# Effects of mutations in a nanobody against a DUF411 domain-containing protein

The target was a DUF411 domain-containing protein from Gammaproteobacteria; the sequence shown may be one domain of it.

Target sequence, numbered from its first residue: MLQQLRFSLPLILALLATSATADTLIRVSKSPTCGCCTEWVEHLRDKGFEVEARNRNDMHTVKAALGIAPRYASCHTATVGDYVIEGHVPAADVKRLLAEKPDALGLTVPGMPVGSPGMEMGDRVDNYSVLLLKRNGSSEVFSRHPQNDTHSH

Starting nanobody, numbered sequentially rather than by an antibody scheme: QVQLVESGGGPVEAGGSLRLSCAASGRTDDIFLMAWFRQAPGKEREFLSVLNWGSGATSIADSVKGRFTMSRDPAKITVYLQMNGLKPEDTAVYYCAARYPGRKYKIQDPDYYDDWGQGTQVTVSS

Here is the predicted structure of the unmutated complex.
């Protein structure tokens, strides 16, 4: 008559928290020979990001497909959600981008400034800016580095 | 691992110049930094300079700044140490070293570097 139906308790708990992880996954394209790109990937991982890195032999094609003008280019190109992250962008600025969600293409640190994440070489630290890339092709300063410098010009 | 071979050492008179070379071979695609050290008799290894392989940017120890410069040739997978105004106290074995990515930043510490050359002797006579 009555079956032992009371083992059905946990059906609702089968929902694994698989949601949203893919939206925060950072996908990096880099050349095979870029040691500083690998250091940047490790910087992001150390700061709690999940990162997939892929070696590419056609980085200029990757940048063109993502709308990155040559003046904004760096050694590696990443995506997170719908944003582009170009070059040695600090993890804190990536976190700020994802929190603020501006209407923009993404962030860049053009070139390879010494002292940026993945470009550490002892005490030398170049001044550099993280730029917010606007969809109209312009940019603006998102943050300035190094931060907490009391001896700025 | 990368194999490193230094060359260009030898005897030189005080005030003279030498150019050291370090050729890299093997697994060169993961190199992050290349560095020059030296070791005088009875002393610890002394950091001289470091080069970021991806950008070519360099940093030089204060003790040799203005006399020594570091450079690279990417096509030959080689770094150089140009040494000018040599003094008897520059007499040492000069070593090339390589660092792979790993996030710790002790560029002046020999233990930071993963692979080393065998060294080349520089002897500066008075």
């Amino acid at each position: 008559m009555l079956q032992q139906l009371r083992f059905s308790l946990p059906l609702i708990l089968a929902l694994l928290a698989t949601s949203a992880t893919a939206d925060t996954l950072i996908r990096v394209s880099k050349s095979p020979t870029c040691g500083c790109c690998t250091e940047w990937v490790e910087h992001l991982r150390d700061k709690g990001f999940e990162v997939e890195a892929r070696n590419r032999n056609d980085m200029h094609t990757v940048k063109a497909a993502l709308g990155i003008a040559p003046r904004y280019a760096s050694c590696h190109t990443a995506t997170v959600g719908d944003y582009v992250i170009e070059g040695h962008v600090p993890a804190a600025d990536v976190k700020r981008l994802l929190a603020e969600k501006p209407d923009a293409l993404g962030l860049t640190v053009p070139g390879m400034p010494v002292g940026s994440p993945g470009m550490e070489m002892g005490d030398r630290v170049d001044n550099y800016s993280v730029l917010l890339l606007k969809r109209n092709g312009s940019s603006e300063v998102f943050s300035r580095h190094p931060q907490n410098d009391t001896h700025s010009h | 691992q990368v194999q490193l071979v230094e060359s260009g050492g030898g005897p030189v008179e005080a005030g003279g110049s030498l150019r050291l070379s370090c050729a890299a071979s093997g697994r060169t695609d993961d190199i992050f930094l290349m560095a020059w050290f030296r070791q005088a008799p009875g002393k610890e290894r002394e950091f001289l300079s470091v080069l970021n392989w991806g950008s070519g940017a360099t940093s030089i120890a204060d003790s040799v700044k203005g006399r020594f410069t570091m450079s690279r040739d990417p096509a030959k997978i080689t770094v150089y140490l140009q040494m000018n105004g040599l003094k008897p106290e520059d007499t040492a074995v000069y070593y090339c070293a390589a660092r792979y990515p790993g996030r710790k930043y002790k560029i002046q510490d020999p233990d930071y570097y993963d692979d080393w050359g065998q060294g080349t002797q520089v002897t500066v006579s008075s």

All structures and binding effects reported here were computed, and none was measured.

**1.** The first candidate changed the starting design, which served as the baseline, by two mutations: leucine 33 to valine in CDR1 and alanine 57 to glycine in CDR2. The modelled interface deteriorated greatly, and the baseline was kept. Leu33 had only grazed the target's Met121, whereas Ala57 had rested against it. The new residues could not be placed with confidence. Both mutations trimmed nonpolar side chains near a nonpolar target residue, which may have weakened the contact, but their effects were not separated.

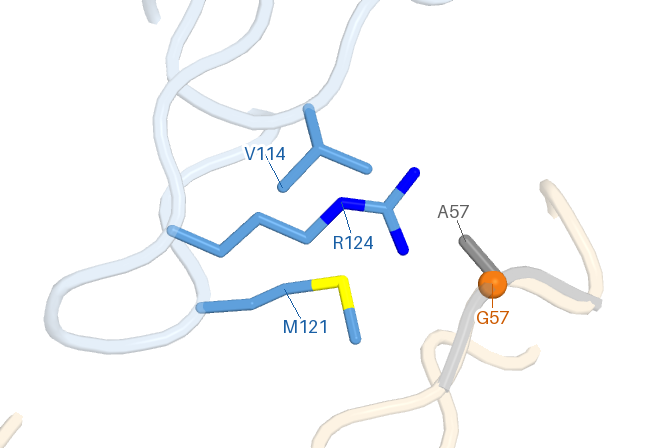
Alanine 57 to glycine laid onto the earlier design's pose, with the old side chain in gray, the new residue in orange and the target's Val114, Met121 and Arg124 in blue. In every panel, a dashed line is a polar contact in that particular model; only those that persist from model to model count as bonds in the text.

**2.** The second candidate carried threonine 58 to tyrosine in CDR2 and tyrosine 100 to arginine in CDR3. It ranked worse by the model, so the baseline was unchanged. Thr58 had made a hydrogen bond to the target's Arg124 through its own backbone, and Tyr100 had touched Glu39 only lightly. An arginine near Glu39 could in principle have added a favorable charge pair, but the model gave no reliable position for either new residue. The cause of the decline therefore stayed open.

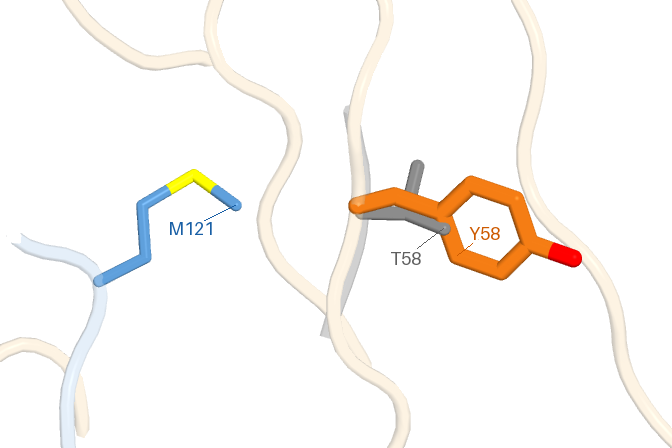
Threonine 58 to tyrosine, shown near the target's Met121.

**3.** Leucine 51 to phenylalanine in CDR2 was combined with arginine 103 to tyrosine in CDR3. The predicted effect was strongly negative, and the baseline stood. Leu51 was a marginal neighbor of the target's Met121. Arg103 was far more engaged: it formed salt bridges with Glu39, Asp46 and Glu120, lay against Glu42 and His43, and hydrogen-bonded to Glu39 through its backbone. Tyrosine has no positive charge to offer this acidic surface, a probable reason for the drop, although the phenylalanine may have contributed and the new contacts were uncertain.

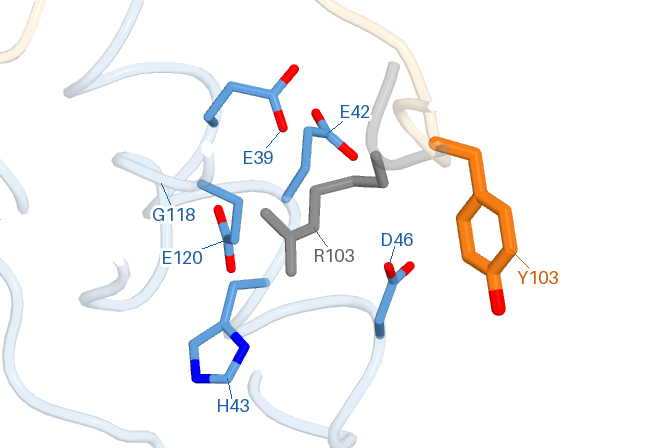
Arginine 103 to tyrosine laid onto the earlier design's pose, with the target's Glu39, Glu42, His43, Asp46, Gly118 and Glu120.

**4.** Four mutations were made together: asparagine 52 to histidine in CDR2, and glycine 102 to alanine, arginine 103 to tyrosine and tyrosine 105 to asparagine in CDR3. This candidate was much less likely to bind, by the model, and was not carried forward. In the baseline, Asn52 touched the target's Met119 and Met121, Gly102 made a backbone hydrogen bond to Glu39, Arg103 held its acidic cluster, and Tyr105 both contacted and hydrogen-bonded to Glu120. Losing the charge of Arg103 again offers a plausible explanation, but no single mutation can be blamed, and the replacements had no dependable placement.

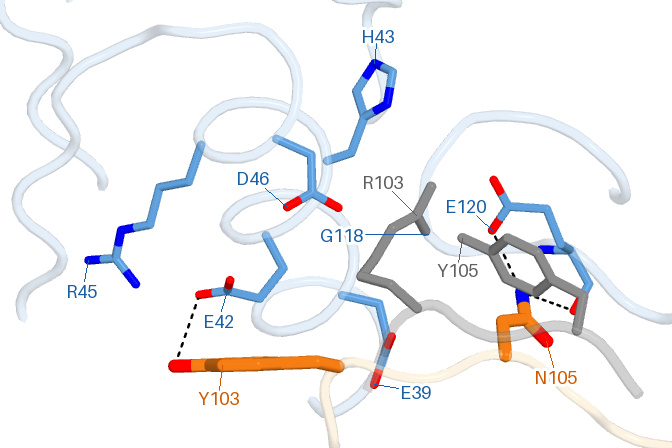
Arginine 103 to tyrosine and tyrosine 105 to asparagine, with the target's Glu39, Glu42, His43, Arg45, Asp46, Gly118 and Glu120.

**5.** The next candidate paired threonine 58 to aspartate in CDR2 with tyrosine 105 to tryptophan in CDR3. It ranked worse in the predictions, leaving the baseline in place. Asp58 kept the backbone hydrogen bond to the target's Arg124. Trp105 still lay against Glu120 but no longer hydrogen-bonded to it. That lost polar contact may account for part of the decline; the two mutations were not tested apart.

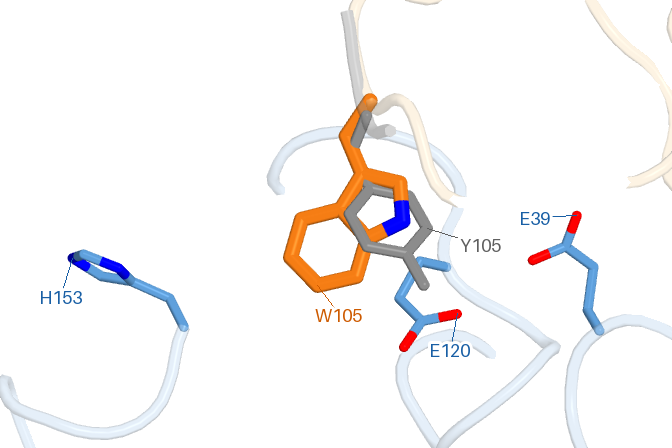
Tyrosine 105 to tryptophan, with the target's Glu39, Glu120 and His153.

**6.** Tyrosine 105 to arginine was tested alone. The predicted effect was close to neutral, and the baseline was retained. Tyr105 had contacted and hydrogen-bonded to the target's Glu120, while Arg105 held no lasting contact with the target. A positive charge near an acidic residue might have been expected to help, yet no stable pairing appeared. The contacts do not show what offset the loss of the tyrosine's interactions.

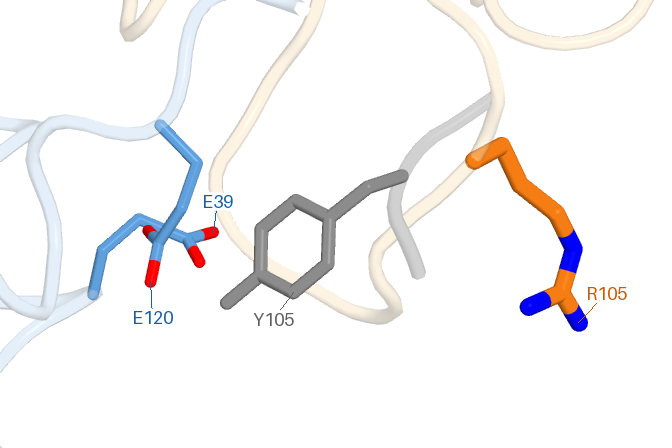
Tyrosine 105 to arginine, with the target's Glu39 and Glu120.

**7.** Glycine 54 to aspartate, in CDR2, was also a single mutation. The modelled interface improved, and this candidate became the new baseline. Gly54 had only brushed the target's Met112. Asp54 lay against Cys34, Gly35 and Cys36, and its side chain hydrogen-bonded to the backbone of Gly35 and Cys36. Nearby, Phe32 gained contact with Gly35, and Ser59 gained contact with Met121 and a side-chain hydrogen bond to its backbone. Pro101 lost contact with Glu39, and Tyr105 with Glu120. The likely reason for the net gain is that a polar, charged side chain could satisfy exposed backbone groups that glycine could not reach.

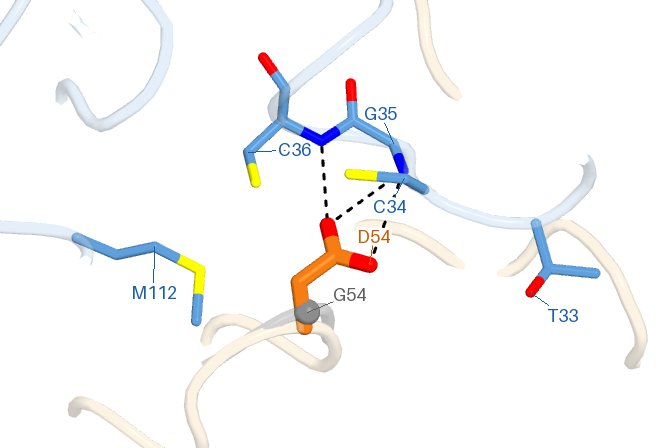
Glycine 54 to aspartate, with the target's Thr33, Cys34, Gly35, Cys36 and Met112.

**8.** On the Asp54 baseline, four mutations were combined: asparagine 52 to tryptophan, serine 55 to phenylalanine and threonine 58 to arginine in CDR2, with glutamine 108 to lysine in CDR3. The predicted effect was strongly negative, and the baseline did not change. Asn52 had rested on the target's Met119 and Met121, Ser55 on Met112, and Thr58 had kept its backbone hydrogen bond to Arg124. Gln108 had only skimmed Gly122 and Asp123. Two large aromatic side chains replacing smaller ones may have crowded this surface, but the model could not settle the new positions, and the four effects remain mixed.

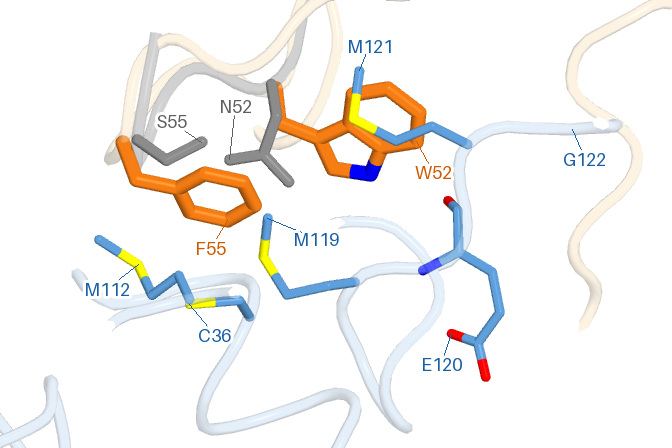
Serine 55 to phenylalanine and asparagine 52 to tryptophan laid onto the earlier design's pose, with the target's Cys36, Met112, Met119, Glu120, Met121 and Gly122.

**9.** Glycine 102 to leucine, in CDR3, was made alone. By the model, this candidate was much less likely to bind, and it was set aside. Gly102 had made a backbone hydrogen bond to the target's Glu39. Any leucine contacts were too uncertain to read. Because this was the only mutation, the decline can be assigned to it; the probable reason is that a bulky nonpolar side chain does not suit this tight, acidic spot.

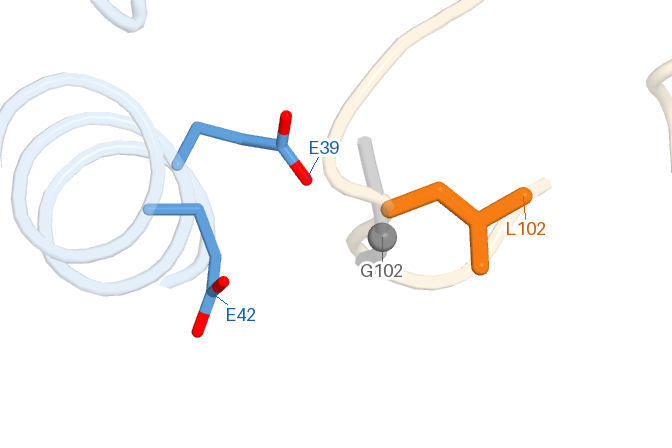
Glycine 102 to leucine, with the target's Glu39 and Glu42.

**10.** Valine 50 to isoleucine in CDR2 was joined by lysine 104 to arginine, isoleucine 107 to threonine and glutamine 108 to lysine in CDR3. The candidate ranked better in the predictions and replaced the baseline. Ile50 now lay against the target's Met121, which Val50 had scarcely reached. Arg104 formed a salt bridge with Asp46, touched Glu42 and made a backbone hydrogen bond to Glu39. Thr107 gave up contact with Met121 but hydrogen-bonded through its side chain to the backbone of Gly122. Lys108 contacted Gly122 and Asp123 and formed a salt bridge with Asp123. Better charge pairing with the acidic target probably helped, though the gain belongs to the set.

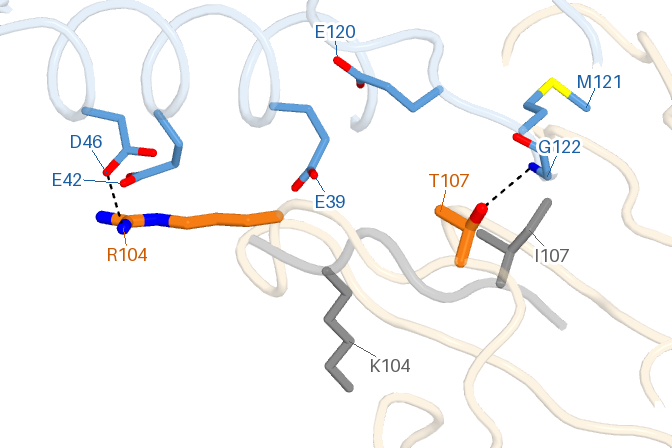
Lysine 104 to arginine and isoleucine 107 to threonine, with the target's Glu39, Glu42, Asp46, Glu120, Met121 and Gly122.

**11.** Alanine 57 to valine was the sole mutation in the next candidate. The modelled interface deteriorated greatly, and the baseline was kept. Ala57 had touched the target's Met121; Val57 kept that contact and added one with Val114. The listed contacts therefore do not explain the loss. One possibility is that the extra bulk carried a cost that a tally of neighbors does not reveal.

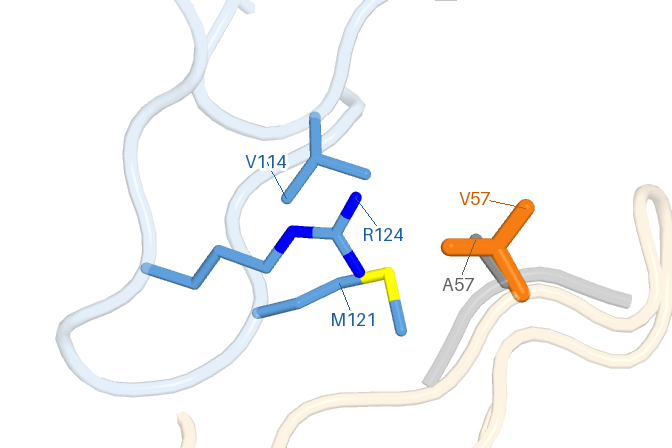
Alanine 57 to valine, with the target's Val114, Met121 and Arg124.

**12.** Isoleucine 50 to methionine, serine 55 to lysine and serine 59 to arginine in CDR2 were combined with arginine 103 to tyrosine in CDR3. The predicted effect was strongly negative, and the baseline remained. Ile50 had rested on the target's Met121, Ser55 on Met112, and Ser59 on Met121 and Arg124, with a side-chain hydrogen bond to the backbone of Met121. Arg103 by now only grazed Glu39. Placing a positive Arg59 near the target's Arg124 could have introduced repulsion, but the new contacts were unresolved and the contributions inseparable.

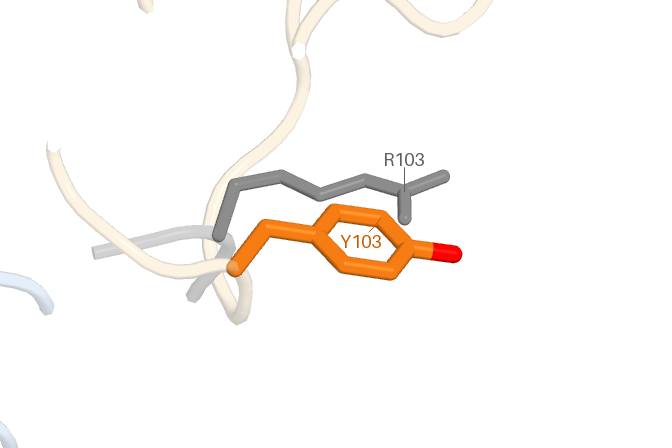
Arginine 103 to tyrosine laid onto the earlier design's pose, with no target residue close enough to be drawn.

**13.** Alanine 57 to isoleucine in CDR2 was paired with tyrosine 105 to arginine in CDR3. This candidate ranked worse by the model and was not adopted. Ile57 still contacted the target's Met121, and Arg105 found no steady partner. Elsewhere, Asp54 lost its side-chain hydrogen bonds to the backbone of Gly35 and Cys36, Asn52 lost contact with Met119, and the binder's Asp62 came near the target's Asp123, a pairing of like charges. Phe47 gained contact with Gly122, and Ser59 a hydrogen bond to the backbone of Arg124. The lost polar contacts probably outweighed these gains.

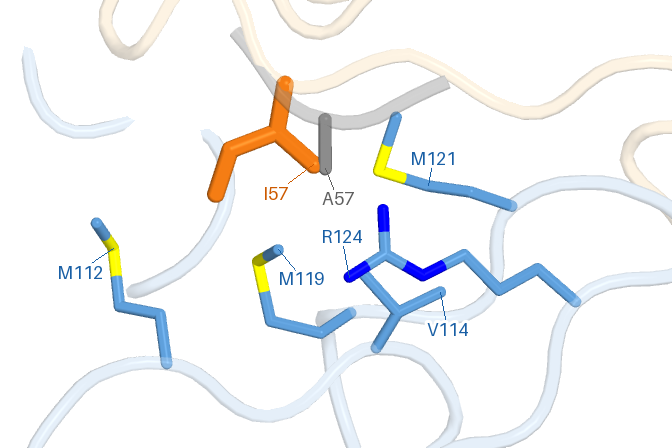
Alanine 57 to isoleucine, with the target's Met112, Val114, Met119, Met121 and Arg124.

**14.** Tyrosine 105 to arginine was tried with tyrosine 112 to aspartate, both in CDR3. The predicted effect was positive, and the pair entered the baseline. Tyr105 had barely met the target's Asp46, and Tyr112 had no lasting target contact; neither replacement gained one. Instead, Arg99 and Arg104 each formed a salt bridge with Glu39, while Arg104 lost its backbone hydrogen bond there. The benefit may therefore have been indirect, through the loop's other arginines, but the two mutations cannot be credited separately.

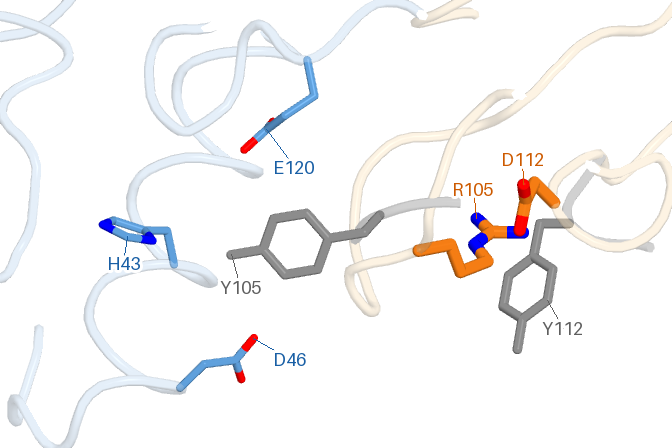
Tyrosine 105 to arginine and tyrosine 112 to aspartate, with the target's His43, Asp46 and Glu120.

**15.** Isoleucine 50 to valine, leucine 51 to isoleucine and serine 59 to aspartate in CDR2 were combined with arginine 104 to glycine in CDR3. The modelled interface deteriorated, and the baseline was retained. Val50 still contacted the target's Met121, and Ile51 remained marginal. Asp59 exchanged Met121 for Gly122 and hydrogen-bonded to the backbone of Asp123 and Arg124. Arg104 had formed salt bridges with Glu39 and Glu120 and touched Glu42 and His43; Gly104 only brushed Glu39. The Arg99 salt bridge also disappeared. Lost positive charge against acidic residues is the likeliest reason, although the mutations were not isolated.

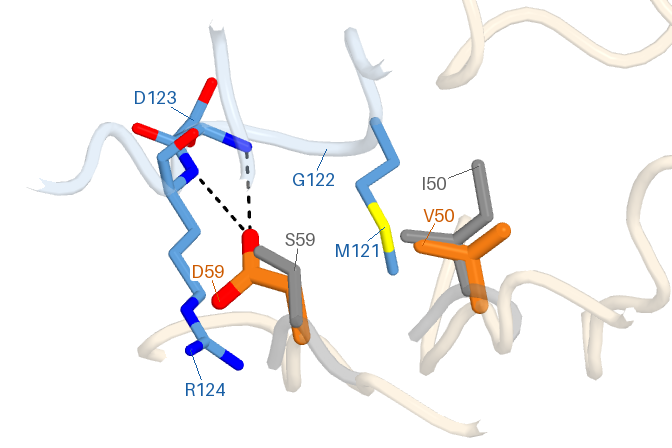
Serine 59 to aspartate and isoleucine 50 to valine, with the target's Met121, Gly122, Asp123 and Arg124.

The best design overall was the candidate from paragraph 14, predicted to be far better than the starting design: QVQLVESGGGPVEAGGSLRLSCAASGRTDDIFLMAWFRQAPGKEREFLSILNWDSGATSIADSVKGRFTMSRDPAKITVYLQMNGLKPEDTAVYYCAARYPGRRRKTKDPDDYDDWGQGTQVTVSS

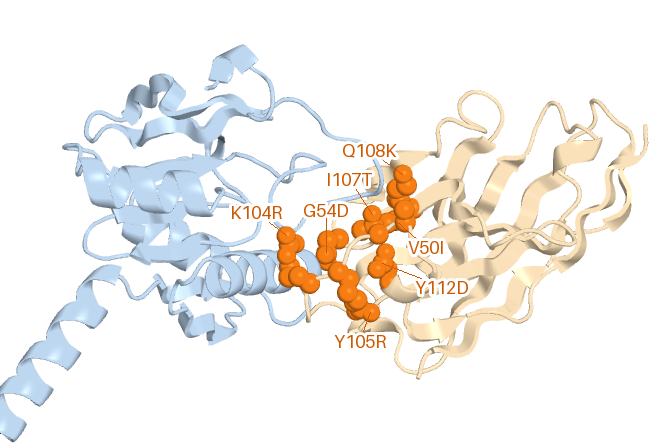
The whole final complex, with the target in pale blue, the binder in pale orange and the side chains that differ from the start as orange spheres.

**What this target wants from a binder**

The predictions favor positive charge in CDR3 facing the target's acidic residues. In the final model, Arg99 and Arg104 pair with Glu39, Arg104 also with Glu120, and Lys108 with Asp123. Candidates that removed Arg103 or Arg104 all ranked worse, but always alongside other mutations. Position 105 needs no particular contact: arginine was neutral alone and part of one improved pair.

Position 102 should stay glycine; leucine alone was strongly unfavorable. At position 54, aspartate is the clearest single gain, since its side chain reaches the backbone of Gly35 and Cys36. Threonine 107 plays a similar polar role at Gly122, though it was tested only within a group.

Around Met112, Met119 and Met121, the predictions favor a modest CDR2 surface: isoleucine at 50, asparagine at 52, serine at 55 and 59, and alanine at 57. Valine at 57 was strongly unfavorable by itself, while glycine and isoleucine there appeared only in unfavorable combinations. Large or charged replacements at 52, 55 and 59 also failed only in groups, so caution there is advisable rather than proven. Threonine 58 contributes through its backbone, and none of its replacements accompanied an improvement. Added contacts alone are a poor guide, as valine 57 showed.